# Side-chain changes in a minibinder against an aminoacyl-tRNA synthetase domain

The site posed a problem of mixed chemistry: leucine, phenylalanine and proline side chains lay beside exposed glutamates, so a binder had to cover a hydrophobic surface while accommodating negative charge. The target was a class I aminoacyl-tRNA synthetase anticodon-binding domain-containing protein from Actinomycetota, and the binder was a 92-residue minibinder. All structures and binding effects described here were computed, not measured.

Target sequence: MVLLGEAPEMLAFLFTAGDAVVIEEDARATLKEGAADVLDAAIGALEPLEDFSAEPIQAALREAIVDGLGVKPRLAFGPLRVAVSGRRISPPLFESMEILGRESSLGRLRALRASL

Starting binder sequence: SEEEILKKILESLFEKLLEKVKDNPKLVKKVKKLRKKAKKVAKKKRKKGKGEEAYSILILLVILILMVADEDPKKVPTAIRFAEKVMDFMLQ

Co-folded model of the target and the binder:
Amino acid sequence: MVLLGEAPEMLAFLFTAGDAVVIEEDARATLKEGAADVLDAAIGALEPLEDFSAEPIQAALREAIVDGLGVKPRLAFGPLRVAVSGRRISPPLFESMEILGRESSLGRLRALRASL
Amino acid sequence: SEEEILKKILESLFEKLLEKVKDNPKLVKKVKKLRKKAKKVAKKKRKKGKGEEAYSILILLVILILMVADEDPKKVPTAIRFAEKVMDFMLQ
């Protein structure tokens, strides 16, 4: 089966139920000051989003976090990756959210936010 | 060998995926492009002694696309893009 390196981790969370995601301590440790604000902005942007597909998701998140909070694009999505995957990895985020669907994606974001 | 078995499994999974999307020429083209990239990934990783690991990951990516196709076909293009990005990472 898939065993080693970052690439297997980029797949596993897609097969995990949203309420079963555990945030690993090394992933949690990557969260910087402002992670709660980023998660709040993301939840606020995605809740009303009608078209829950990768490109609209990306556009909504960029507007809310990059434009709205002034976070640089390279740094904007770290907390979201932690919430969605529970791991210290850099998955294709917006594609992951579409594949997971609205409820799983929001549930993961809310779970991490509540733990802060 | 284990690697050759995994290679044959991957080839069979791509054949299944092509059959599943056969009525959508745009998706057929995307799947064929993905298959070509997968061969490039496998070749690179075999040279580094990581062929078995590479085929295992590639198999899971195609299985993901097949599962998406069964559950919600409109997400298939996004699942293919996901797989392309993972393969790009593997090629770094």

In the starting model, binder helix 3 laid I57, L60, L61, L64 and M67 along the target's A7, P8, L11, L14 and F15. Binder helix 4 placed F82 among hydrophobic target residues, while its K75, T78, R81 and K85 met the target's E95 and E98. Each candidate carried one or more binder changes and was compared with the baseline, the best design up to that point.

## Candidate 1: L64H and R81L

L64H with R81L was predicted to be very harmful. On helix 3, H64 kept the leucine's contacts with target L14 and F15 and added I99, but put a polar ring in hydrophobic surroundings. On helix 4, L81 still lay against target E95 but could not form the arginine's salt bridge. Either mismatch could have contributed, and neither change was kept.

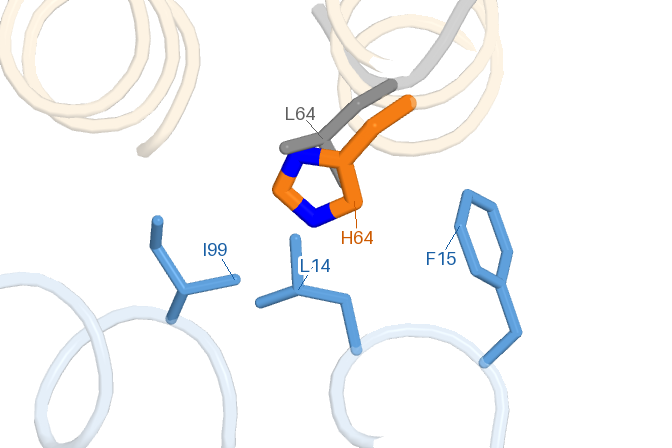
L64H beside target L14, F15 and I99, with the old side chain in gray, the new one in orange and target residues in blue. In every panel, a dashed line is a polar contact in that particular model; the discussion ignores those that don't recur across predictions.

## Candidate 2: E53F and V86N

The candidate carrying E53F and V86N ranked far lower than the baseline. Position 53 on helix 3 exchanged contact with target L4 for A7. V86 on helix 4 had rested against target M10 and P92, whereas asparagine only grazed that area. Replacing a nonpolar contact with an amide was a plausible cost, although it could not be separated from the effect of F53.

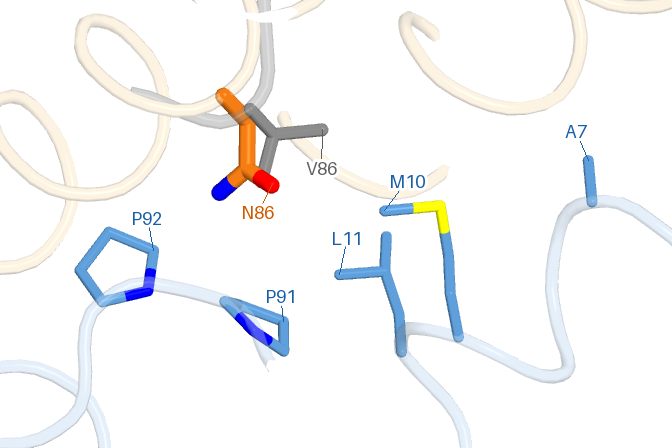
V86N with target M10, L11, P91 and P92.

## Candidate 3: E53Y, L60Q and V68F

Together, E53Y, L60Q and V68F were predicted to weaken binding greatly. Y53 made no lasting contact, and Q60 left target L11 for A7 and P8. F68 reached target I99, which valine had only brushed, but binder L64 lost target L14 and F15, and binder M67 also lost F15. These helix 3 changes appeared to loosen the helix from the hydrophobic patch.

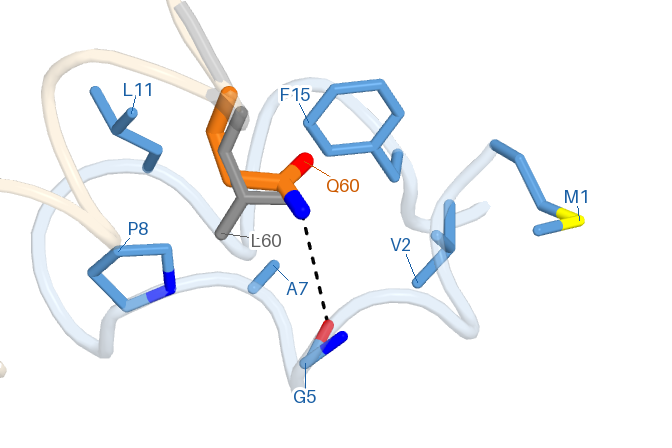
L60Q with target A7, P8, L11 and F15.

## Candidate 4: L60R, K75W and F82V

L60R, K75W and F82V gave a candidate that ranked far lower. No reliable binding arrangement emerged, so new contacts could not be assigned. The changes put a charge where binder L60 had met target L11, removed the lysine that hydrogen-bonded to the backbone of target E98, and shrank the broadly engaged binder F82. Their separate costs were unknown.

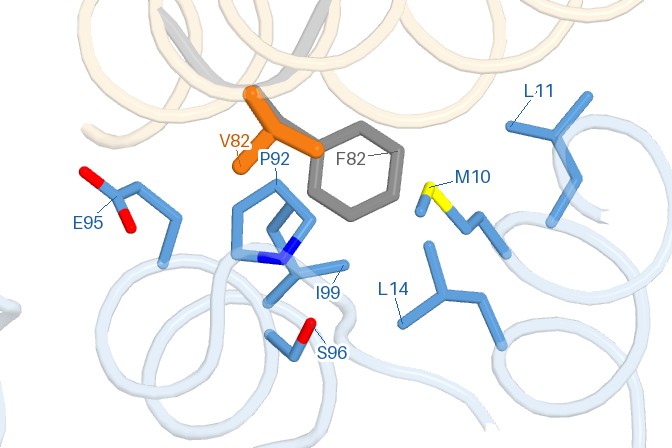
F82V laid onto the earlier design's pose, with target L11, L14, P92, E95 and I99.

## Candidate 5: V68I

V68I alone was predicted to be very harmful. The added methylene turned a marginal contact with target I99 into close packing, but binder L64, one helical turn away, lost target L14. Extra bulk at 68 may have propped helix 3 away from the surface, although the contacts only partly explained so large an effect.

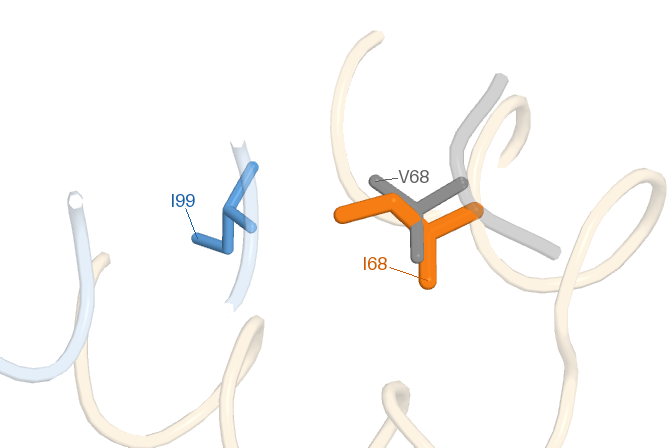
V68I beside target I99.

## Candidate 6: R81H

The single change R81H was predicted to weaken binding sharply. Histidine, shorter than arginine and mostly uncharged at neutral pH, scarcely reached target E95, and the salt bridge disappeared. A new contact between binder L60 and target F15 did not compensate. The result suggested that position 81 needed length and positive charge.

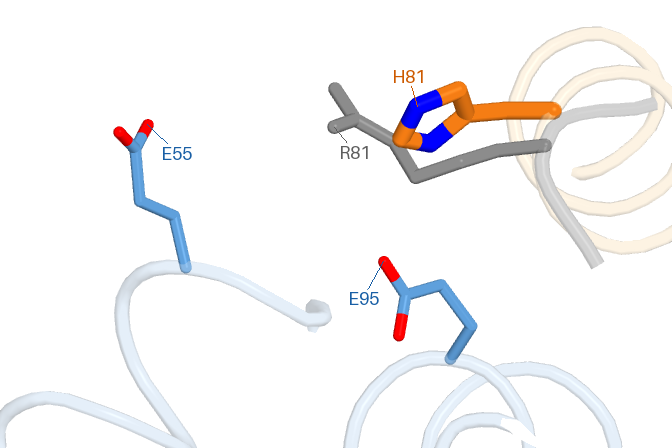
R81H with target E55 and E95.

## Candidate 7: L61V and R81Q

With L61V and R81Q, the design ranked far lower. The shorter V61 on helix 3 nearly lost contact with target L11. Q81 lay against target E95 and hydrogen-bonded to it, but lacked the arginine's charge. A neutral hydrogen bond may have been a poor substitute for the salt bridge, though the thinner packing at 61 could also have been responsible.

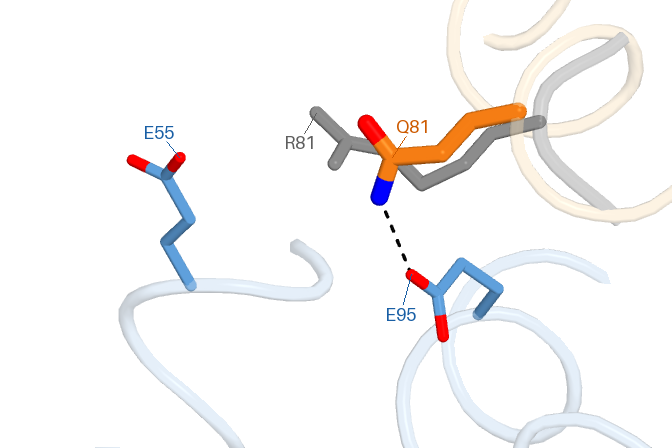
R81Q with target E55 and E95.

## Candidate 8: L60S, A79F and R81N

The combination of L60S, A79F and R81N was predicted to be very harmful. The binder could not be placed on the target with confidence. Serine removed the leucine that had covered target L11, asparagine removed a charged partner of target E95, and phenylalanine added bulk on helix 4 where alanine had just brushed target I99. Any of these could have disrupted the fit.

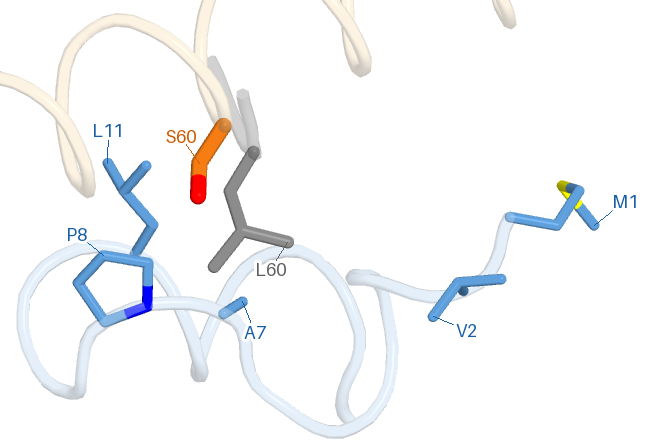
L60S with target A7, P8 and L11.

## Candidate 9: V68I and K75I

V68I paired with K75I ranked far lower. Both isoleucines contacted target I99, but position 75 on helix 4 lost its packing and backbone hydrogen bond with target E98. Because V68I had been very harmful by itself, the cost of K75I remained uncertain. The starting design was still the baseline.

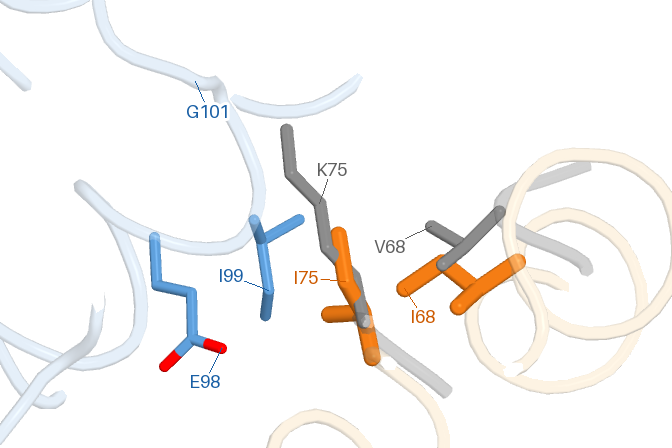
K75I and V68I with target E98, I99 and G101.

## Candidate 10: S56R, M67I and F89E

S56R, M67I and F89E were jointly predicted to strengthen binding. On helix 3, neither serine nor arginine at 56 held a persistent target contact, and I67 preserved the methionine's contact with target F15. On helix 4, F89 had lain against target M10, whereas E89 only skimmed target S90. These contacts did not explain the gain, and no single change could be credited. All three entered the new baseline.

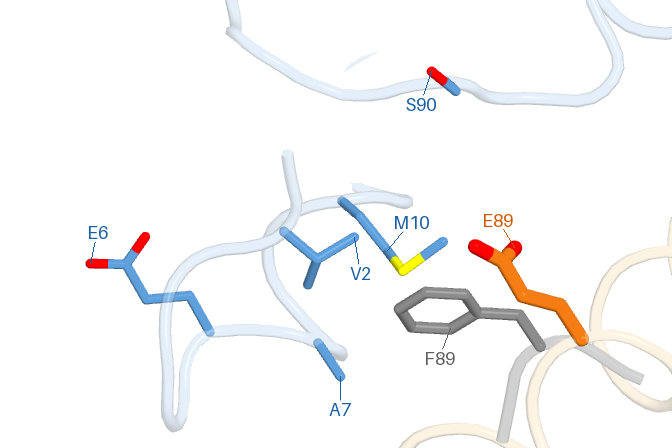
F89E with target E6, A7, M10 and S90.

## Candidate 11: F82L

F82L was predicted to be harmless, ranking about level with the baseline. Leucine retained contact with target L14, P92, E95 and I99, lost L11 and gained S96. A sizeable aliphatic side chain thus appeared able to do the work of the aromatic ring. With no clear gain, F82 was retained.

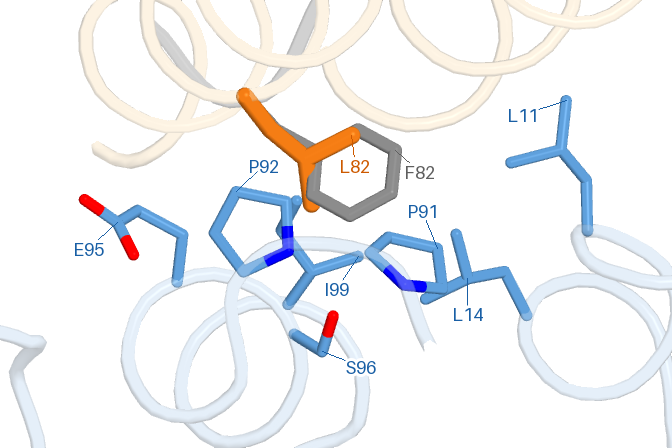
F82L with target L11, L14, P92, E95, S96 and I99.

## Candidate 12: L60Q and T78A

The design with L60Q and T78A ranked lower. Q60 still touched target P8 and L11, but presented a polar amide to them. On helix 4, A78 lost the threonine's hydrogen bond to target E98 and its contact with E95. The binder shifted: its K75 gained a hydrogen bond to the backbone of target I99 and its R81 a salt bridge with E98, while its I57 lost A7. The new polar contacts apparently did not offset the losses, and both changes were dropped.

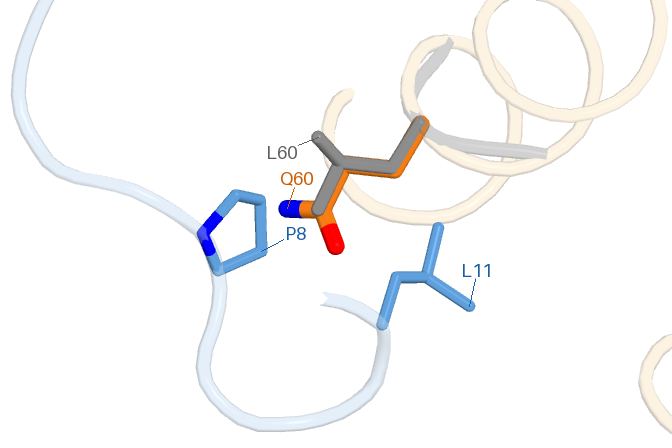
L60Q with target P8 and L11, the old binder laid onto the new pose.

## Candidate 13: I67Y and F82Y

I67Y with F82Y was predicted to weaken binding greatly. Y67 lost contact with target F15. Y82 touched the same target residues as phenylalanine, including L11, L14 and I99, but brought a hydroxyl into largely nonpolar surroundings. The lost packing and the cost of burying that hydroxyl were both possible causes.

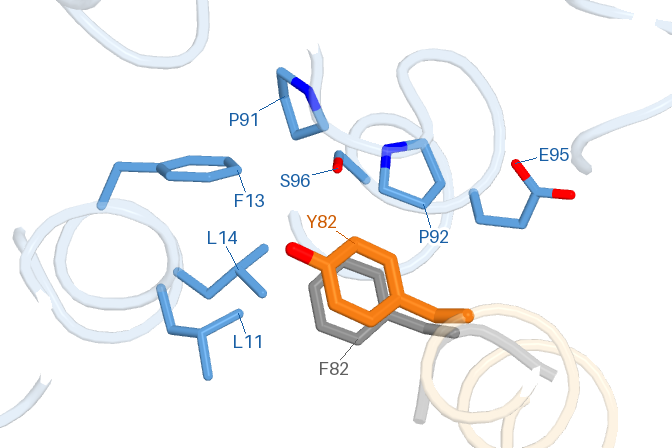
F82Y with target L11, L14, P92 and E95.

## Candidate 14: E53S

E53S was predicted to be helpful. Glutamate had rested against target P8, whereas serine made only light contact with E6, A7 and P8. Removing a negative charge near target E6 may have relieved repulsion, and the smaller side chain may have fitted more easily beside that loop. This candidate became the baseline.

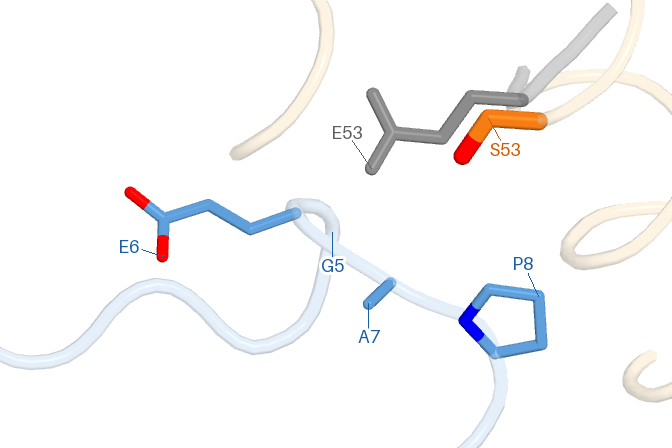
E53S with target G5, E6, A7 and P8.

## Candidate 15: L17A

L17A ranked about the same as the baseline. The position lay on binder helix 1, and neither leucine nor alanine made sustained contact with the target, consistent with the neutral result. The change was not carried forward.

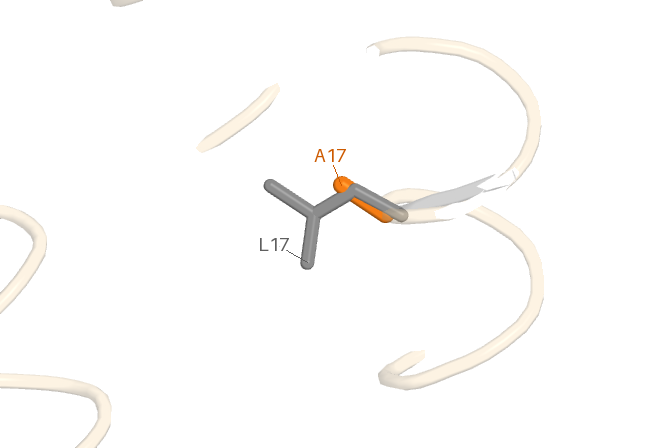
L17A, with no target residue close enough to be drawn.

## Candidate 16: I57V and I67K

The candidate with I57V and I67K ranked higher. V57 kept the isoleucine's contacts with target G5, A7 and P8. K67 remained against target F15, where its methylene chain could plausibly cover the ring while leaving the charge exposed. Binder I63 gained contact with F15, and binder F82 with target L4. A closer overall fit may have explained the gain, but neither change was isolated. Both were kept.

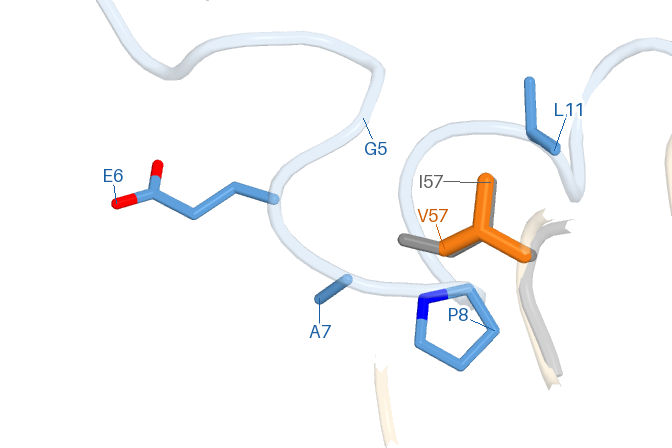
I57V with target G5, A7, P8 and L11.

## The design with E53S, S56R, I57V, M67K and F89E

Candidate 16 was the best design overall. It ranked far higher than the start and had a confidently predicted interface.

Final binder sequence: SEEEILKKILESLFEKLLEKVKDNPKLVKKVKKLRKKAKKVAKKKRKKGKGESAYRVLILLVILILKVADEDPKKVPTAIRFAEKVMDEMLQ

In this model, binder S53 hydrogen-bonded to the backbone of target E6, and binder R56 lay against target P8. Binder E89 contacted target L3 and L4 and hydrogen-bonded to the backbone of L4 and G5. These interactions had not been evident when the changes were introduced, so they did not establish the cause of the earlier gains.

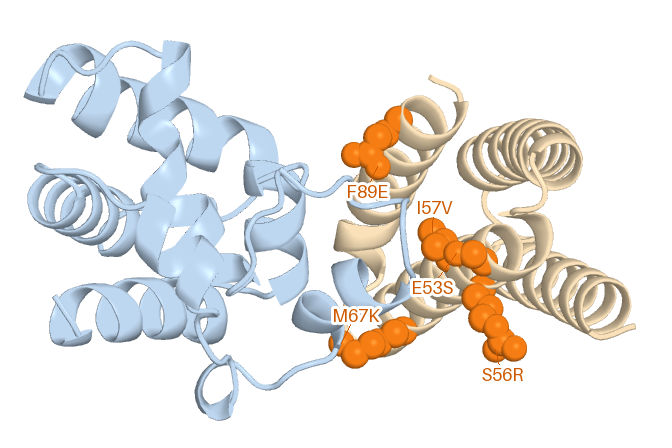
The final complex, with the target in pale blue, the binder in pale orange and side chains differing from the start as orange spheres.

## What the predictions favored

The predictions favored a hydrophobic face on binder helix 3, with V57, L60, L61, I63 and L64 covering the target surface from A7 to F15. On helix 4, position 82 suited phenylalanine or leucine against target L14, P92 and I99. Polar replacements at 60, 64, 82 and 86 appeared only in lower-ranking candidates, though always alongside other changes.

At the target's acidic edge, the clearest preference was for binder R81 opposite E95. Binder K85 also paired with E95, and K75 and T78 hydrogen-bonded to E98, although their contributions were not isolated. Near the target's N-terminal loop, small, neutral serine was preferred to glutamate at binder position 53. R56, K67 and E89 were compatible with the best predicted binding, without individual evidence of benefit.

The main things to avoid were added bulk at binder position 68, loss of the salt bridge at 81, and polar groups in the hydrophobic center of the interface.